# Recognition of an Enterobacterales repressor by an antibody Fv

The target is a repressor from Enterobacterales, and the sequence shown may be only one domain of it.

Target: MYKEDAIKFFGSKSKLAAAANVSRPSVTRWGKIIPKLRAMELAALTNGALQYEAGLYAAQDNGGTEEELNHENQSSD

Starting Fv: VH: EVQLLESGGGLVQPGGSLRLSCAASGFTFDDYDMNWVRQAPGKGLEWVSSIQWDEGPTYYADSLKGRFTISRDNSKNTLYLQMNSLRAEDTAVYYCAREDGLGLDIWGQGTLVTVSS VL: QSVLTQPPSASGTPGQRVTISCTGTSSDVTVINFVSWYQQLPGTAPKLLIYGVSNRPSGVPNRFSGSKSGTSASLAISGLRSEDFADYYCGTLIFVTQVMVFGGGTRLEIK

This is the structural model for those sequences.
């Protein structure tokens, strides 16, 4: 799931952050591709309107814990 | 203290125009999308319009048919609703509301608009 | 046709638990995934109780809770008090059009 597609679907970074239950800085820190767990959740929440494309994560995911560790901040404190 | 204060309501004849204002204080106004919501006497809530934080995209309920224009002036911490071609069905309390977390987390006290001949 | 449907009324007794439903149209089950709940006390502006189905803003007591199942979201109020007499609205943002919609509201009476 590409971050720019999700921003366009929800209407803004702020709305994407709210939908993903993360902070706005977390969305800003995400790379081009939304972290795997959040992408799966957003695909389910949008009934597939935003697609989880397993191929984007399969090439990345041989050591894929780094994106969870570095980019994900849970919903705001 | 976070506050929203609406003003500009009153009595207006059908076909007339009215401009509502909403003064925001106690928060960084240009970090938030803003909304107008109305409630006719004895009726439920009806969303009217929204505007993004950056004075950018605006959205409207289909029932308005282009008669209303939302705007904001971030330098004055103020939200506006220009209402034209007013009809009796537009009679309502108009609320200014801040959007956060995909909900409307702060509301003004409302300003009454009465459209009557 | 309403996108969100609520019962027009509900009732409960002091100290008990009540639930208020908000049902999305069957063609788009996603509308309930981003539901917020609002309380409107008589003669006052609405107040946010719940956002994103189940999140409470700061200052909202934990006796207010939200959930969803299937095509419905629910607001639960436990330990009912006389001050809970109000109208309750669900609302959601429809992303494809960027319009917000509300349910018709539910008047909660405390017997």
């Amino acid at each position: 799931m590409y971050k720019e597609d999700a921003i366009k679907f929800f209407g803004s970074k702020s709305k994407l952050a709210a939908a993903a239950n993360v902070s706005r800085p977390s969305v800003t820190r995400w790379g081009k591709i939304i972290p795997k767990l959040r992408a799966m959740e957003l695909a389910a929440l949008t009934n597939g309107a935003l697609q989880y494309e397993a191929g984007l994560y399969a090439a990345q995911d041989n050591g894929g814990t780094e994106e969870e560790l570095n980019h994900e901040n849970q919903s705001s404190d | 203290e976070v506050q929203l204060l609406e003003s500009g309501g009153g009595l207006v004849q059908p076909g007339g125009s009215l401009r509502l204002s909403c003064a925001a204080s106690g928060f960084t106004f240009d970090d938030y999308d803003m909304n107008w919501v109305r409630q006719a006497p004895g009726k439920g809530l009806e969303w009217v319009s929204s505007i993004q934080w950056d004075e950018g995209p605006t959205y409207y309920a289909d029932s308005l048919k282009g008669r209303f224009t939302i705007s904001r002036d971030n330098s004055k911490n103020t939200l506006y609703l220009q209402m034209n071609s007013l009809r009796a069905e537009d009679t309502a309390v108009y609320y200014c509301a801040r959007e956060d977390g995909l909900g409307l987390d702060i509301w003004g006290q409302g300003t009454l608009v009465t459209v009557s001949s | 046709q309403s996108v969100l449907t609520q019962p027009p009324s509900a009732s409960g007794t002091p100290g008990q638990r009540v639930t208020i439903s908000c049902t999305g149209t069957s063609s788009d089950v996603t509308v309930i995934n981003f539901v917020s709940w609002y309380q409107q006390l008589p003669g006052t502006a609405p107040k946010l109780l719940i956002y994103g189905v189940s999140n409470r803003p700061s200052g909202v007591p934990n006796r207010f809770s939200g959930s969803k199942s299937g095509t419905s979201a629910s607001l639960a109020i436990s330990g009912l008090r006389s001050e809970d007499f109000a109208d309750y609205y669900c609302g959601t943002l429809i992303f494809v059009t960027q319009v917000m919609v509300f349910g018709g509201g539910t008047r909660l009476e405390i017997k």

The site is largely helical, taking in F9, F10, K15, A18, A19, L45 and T46, with G11 and N47 in adjoining loops. Antibody residues are always marked heavy or light, and unmarked residues belong to the target. Numbering runs sequentially along each chain, not by an antibody scheme.

Each step modifies the working design, the best so far, and is compared with it. All structures and outcomes come from computation, not from experiment.

## 1. Light F34->L

Light F34->L, in CDR-L1, is predicted to be harmful. The phenylalanine rests against F10, A19 and L45, whereas leucine reaches only A19 and L45. The larger ring is probably needed to span this hydrophobic patch, and it stays.

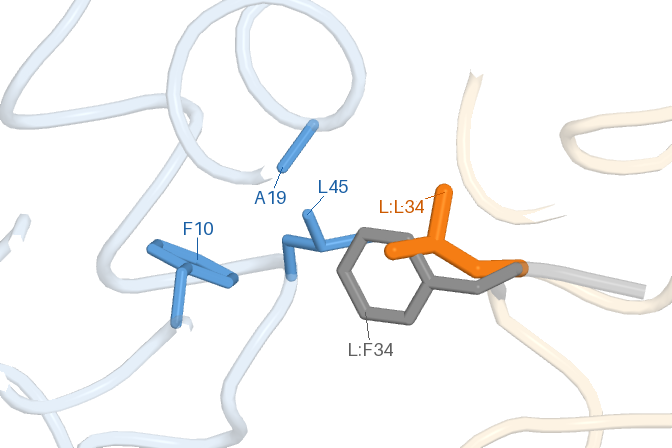
Light F34->L beside F10, A19 and L45, with the old side chain gray, the new one orange and target residues blue. In every panel, a dashed line is a polar contact in that particular model; only those that persist from model to model count as bonds in the text.

## 2. Light N55->R

In CDR-L2, light N55->R is predicted to be helpful. Asparagine has no lasting contact with the target, but arginine lies against the loop residue N21 and hydrogen-bonds to it. Its longer reach likely explains the gain, and it enters the working design.

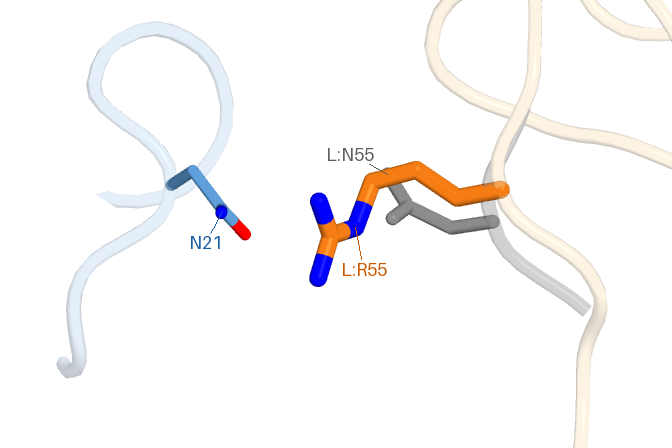
Light N55->R beside target N21.

## 3. Heavy G101->H

Heavy G101->H is predicted to be harmless, with little change either way. Glycine and histidine alike only graze A18 from CDR-H3, suggesting that the ring fits but finds little to do. Glycine is retained.

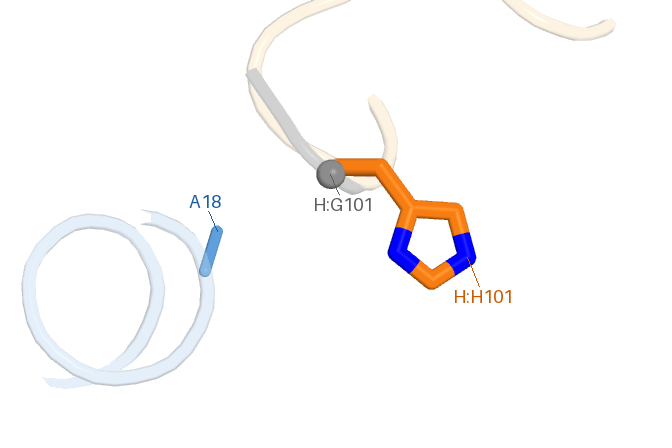
Heavy G101->H near target A18.

## 4. Heavy Q52->L

The CDR-H2 substitution heavy Q52->L is predicted to be neutral. Glutamine's hydrogen bond to the G11 backbone gives way to leucine's packing against S12. The contacts may be of similar worth, and the working design keeps glutamine.

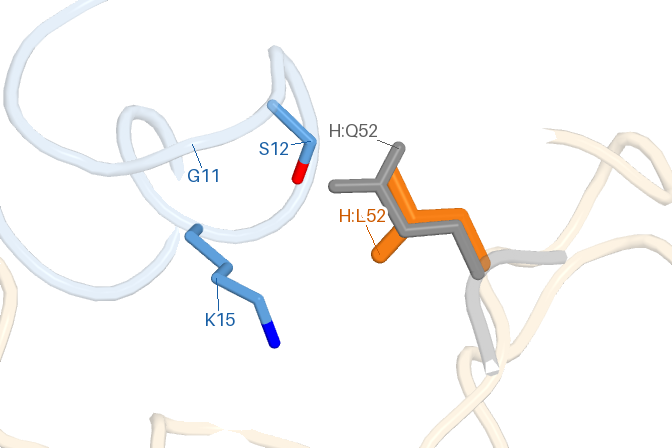
Heavy Q52->L with target G11, S12 and K15.

## 5. Heavy L102->V / light T30->A / light F95->L

Together, heavy L102->V / light T30->A / light F95->L are predicted to be very harmful. Beforehand, heavy L102 in CDR-H3 covers K15, A18 and A19, light T30 in CDR-L1 meets T46 and N47, and light F95 in CDR-L3 lies against F9 and F10. The variant cannot be placed reliably on the target and is dropped. Each replacement is smaller, so lost packing is plausible, but no single substitution can be blamed.

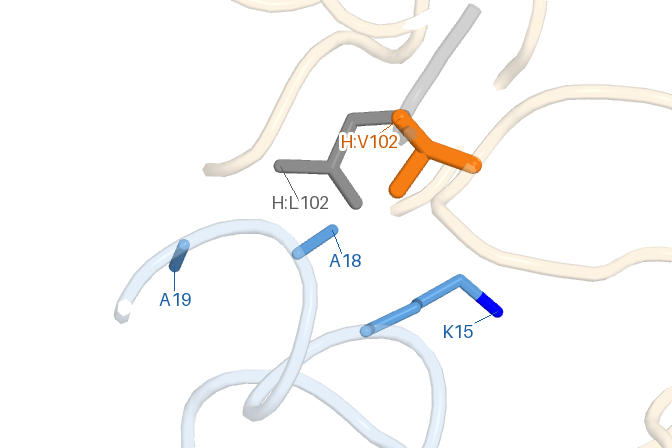
Heavy L102->V with target K15, A18 and A19.

## 6. Heavy D33->R

Heavy D33->R, in CDR-H1, is predicted to be severely harmful. The aspartate forms a salt bridge with K15, as does heavy E99, while the arginine variant has no dependable pose. Reversing the charge presumably turns attraction to the lysine into repulsion. Aspartate stays.

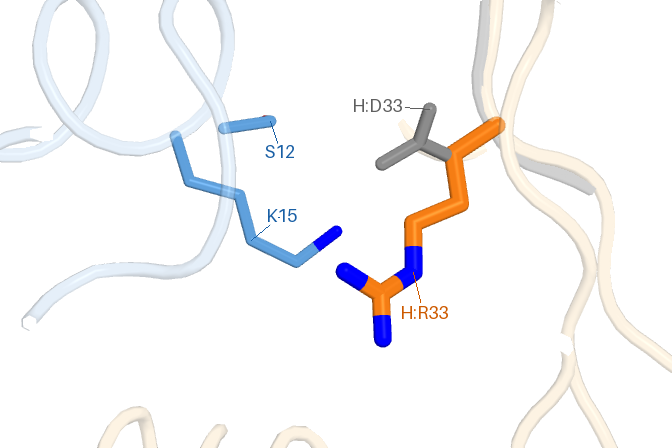
Heavy D33->R, laid onto the earlier design's pose, with target S12 and K15.

## 7. Light Q98->H

Light Q98->H is predicted to be harmful and is not kept. From CDR-L3, glutamine hydrogen-bonds to the F10 backbone and leans on K15, whereas histidine merely brushes K8 and F9. Light R55 gains a hydrogen bond to the A18 backbone, but heavy L102 loses K15 and A19, and light F34 loses A19. The stiffer ring apparently cannot reproduce glutamine's bond, and the neighboring packing may suffer as a result.

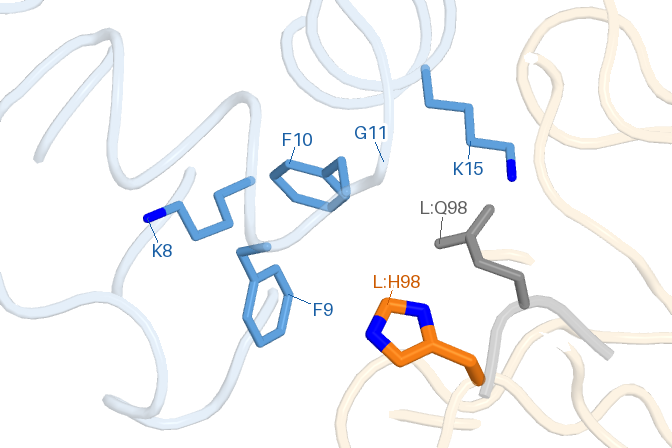
Light Q98->H with target K8, F9, F10, G11 and K15.

## 8. Heavy D33->L / light R55->Y / light F95->Y

The combination heavy D33->L / light R55->Y / light F95->Y is predicted to be very harmful. The original residues supply, respectively, a salt bridge to K15, a hydrogen bond to N21, and packing against F9 and F10. No trustworthy pose shows what their replacements do. Loss of the charge is a reasonable suspect after step 6, though it is not isolated here. All three are discarded.

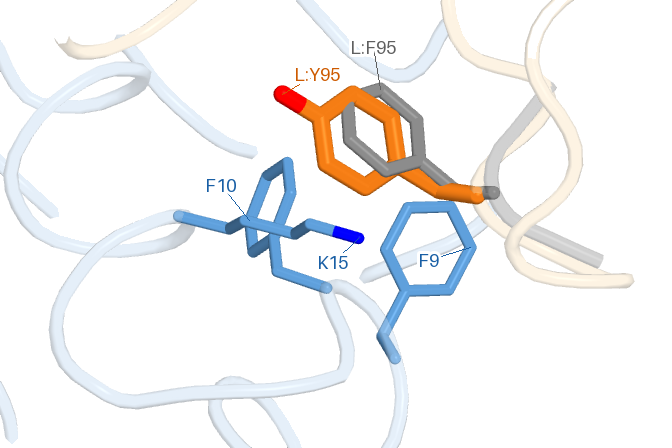
Light F95->Y with target F9, F10 and K15.

## 9. Light F95->P

On its own, light F95->P is predicted to be severely harmful, and the variant's placement is uncertain. Proline removes the aromatic surface that meets F9 and F10, and it also constrains the CDR-L3 backbone. Either effect could account for the result. Phenylalanine remains.

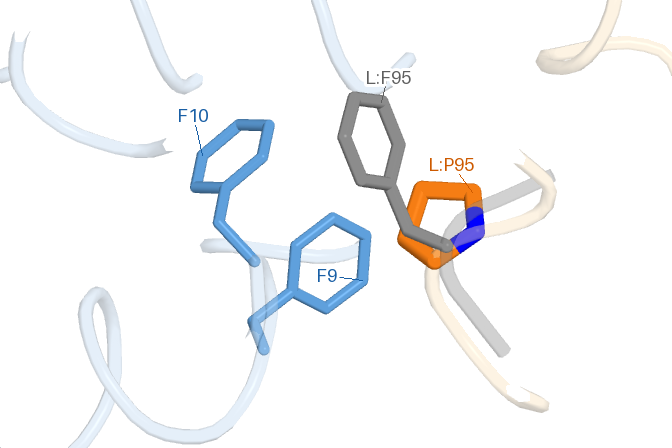
Light F95->P beside target F9 and F10.

## 10. Heavy P57->K / light T30->V

The pair heavy P57->K / light T30->V is predicted to be helpful, and both are carried forward. Heavy position 57, in CDR-H2, makes no persistent contact before or after. Light V30 keeps threonine's packing against T46 but gives up N47. Elsewhere, heavy W53 gains a hydrogen bond to S14 and packing against R24. Removing proline may let CDR-H2 settle differently, although the two substitutions cannot be separated.

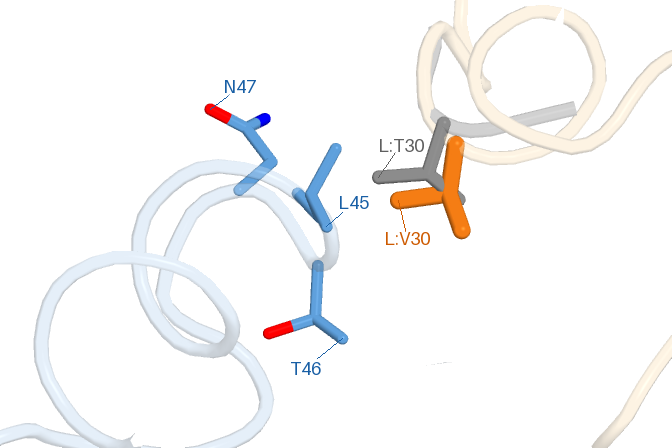
Light T30->V with target L45, T46 and N47.

## 11. Light R55->N / light Q98->K

Light R55->N / light Q98->K is predicted to be very harmful. Arginine, which by now only rests against N21, reverts to an asparagine without a stable contact. Lysine hydrogen-bonds to the K8 and F9 backbones in place of glutamine's contacts with F10 and K15. Heavy D31 also loses a salt bridge and a backbone hydrogen bond with R24, and heavy W53 loses its bond to S14. The new bonds seem a poor exchange, and neither substitution is kept.

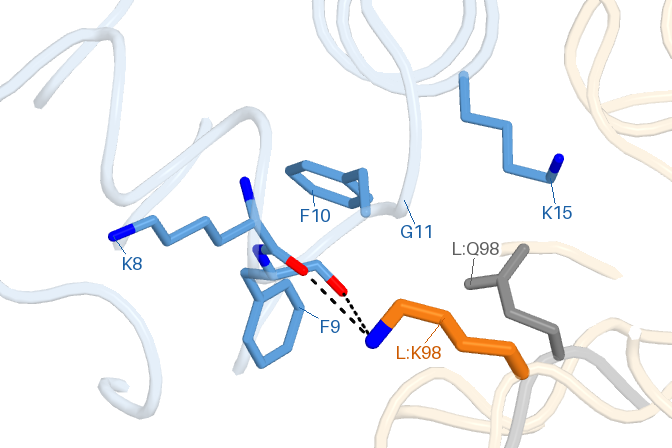
Light Q98->K with target K8, F9, F10, G11 and K15.

## 12. Heavy Q52->Y / heavy W53->L / light M100->W

As a group, heavy Q52->Y / heavy W53->L / light M100->W is predicted to be helpful. Tyrosine trades the G11 backbone bond for packing against K15, which light Q98 ceases to touch. Leucine preserves tryptophan's contact with R24 but not its bond to S14. Light position 100, in CDR-L3, has no consistent contact in either form. An aromatic ring suits lysine's long, positively charged side chain, which may contribute to the gain. All three join the working design.

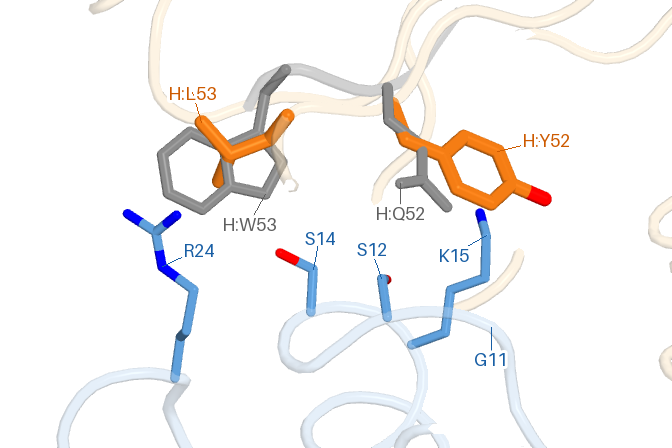
Heavy Q52->Y / heavy W53->L with target G11, S12, S14, K15 and R24.

## 13. Heavy G101->Y / heavy L102->I / light V30->F

Heavy G101->Y / heavy L102->I / light V30->F is predicted to be severely harmful. Tyrosine settles against A18, but isoleucine loses leucine's hold on K15, A18 and A19, and phenylalanine loses valine's contact with T46. Further along CDR-L1, light V29 parts from N47, light F34 parts from F10, and light N33 loses its hydrogen bond to the L45 backbone. Added bulk and altered branching may together spoil the fit. The set is rejected.

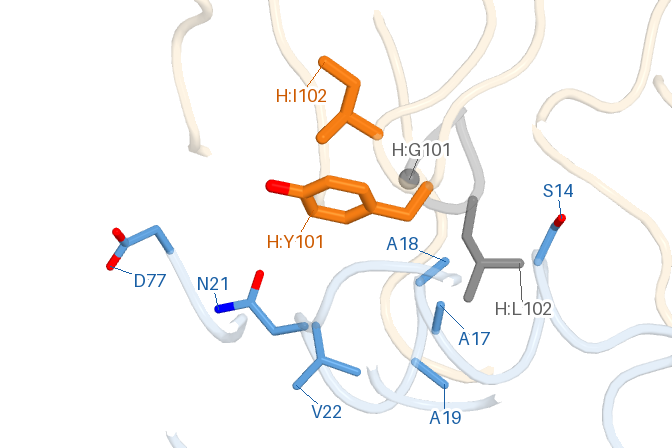
Heavy G101->Y / heavy L102->I with target S14, A17, A18, A19, N21, V22 and D77.

## 14. Heavy Y52->H

Heavy Y52->H is predicted to be harmful, so tyrosine stays. Both rings lie against K15, while light R55 regains its hydrogen bond to N21 and light Q98 its contact with K15. The contacts therefore do not explain the result. Possibly the smaller, more polar ring is a poorer partner for lysine.

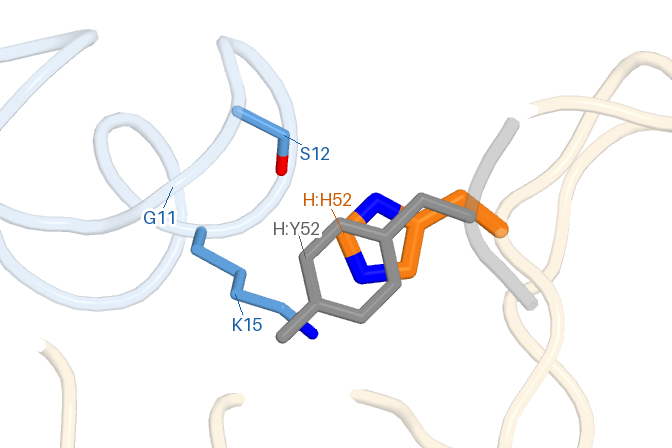
Heavy Y52->H with target G11, S12 and K15.

## 15. Heavy Y52->F / light R55->K

Heavy Y52->F / light R55->K is predicted to be harmless but brings no clear gain. Phenylalanine keeps the K15 contact and adds S12, light Q98 touches K15 again, and lysine only skims N21. The tyrosine hydroxyl appears dispensable, though opposing effects could be cancelling. The working design is unchanged.

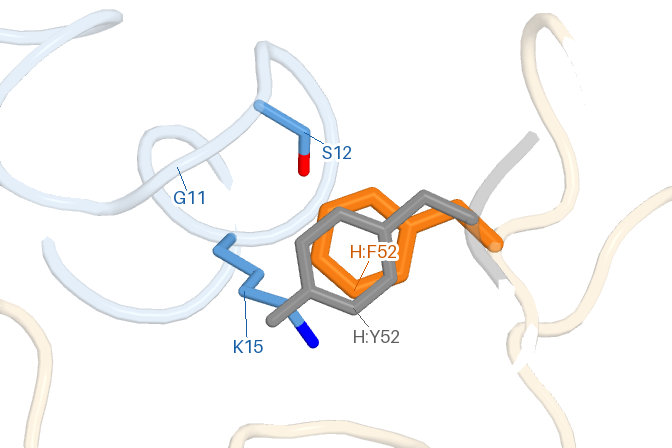
Heavy Y52->F with target G11, S12 and K15.

## The resulting design

The best design is the one reached in step 12, and it is predicted to be far better than the start. It carries heavy Q52->Y / heavy W53->L / heavy P57->K / light T30->V / light N55->R / light M100->W.

Final Fv: VH: EVQLLESGGGLVQPGGSLRLSCAASGFTFDDYDMNWVRQAPGKGLEWVSSIYLDEGKTYYADSLKGRFTISRDNSKNTLYLQMNSLRAEDTAVYYCAREDGLGLDIWGQGTLVTVSS VL: QSVLTQPPSASGTPGQRVTISCTGTSSDVVVINFVSWYQQLPGTAPKLLIYGVSRRPSGVPNRFSGSKSGTSASLAISGLRSEDFADYYCGTLIFVTQVWVFGGGTRLEIK

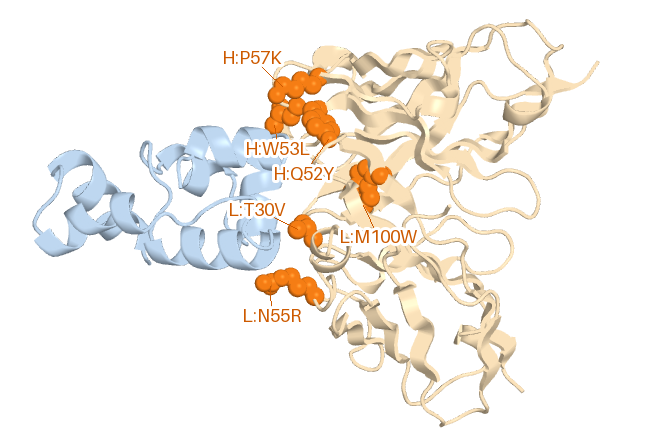
The whole final complex, with the target pale blue, the binder pale orange and side chains that differ from the start as orange spheres.

## What the target asks of a binder

The predictions favor surrounding K15 with both charge and packing. Heavy D33 and heavy E99 supply carboxylates, while heavy L102, light L93 and heavy Y52 lie against the lysine. At heavy 52, tyrosine is preferred to histidine, and phenylalanine may serve as well.

On the hydrophobic surface formed by F9, F10, A19 and L45, they favor phenylalanine at light 34 and light 95. Amide side chains flank this patch, with light Q98 hydrogen-bonding to the F10 backbone and light N33 to that of L45.

Toward the edges, arginine at light 55 is favored for its reach to N21. The best model also sets the acidic heavy D31 and nonpolar heavy L53 against R24, heavy D54 at the K13 backbone, and the compact light V29 and light V30 against N47 and T46, though none of these is tested alone.

The predictions argue against a positive charge at heavy 33, leucine at light 34, proline at light 95 and histidine at light 98. Lysine at light 98 and beta-branched residues at heavy 102 also merit caution, although they fare badly only in combinations that leave their own effects unresolved.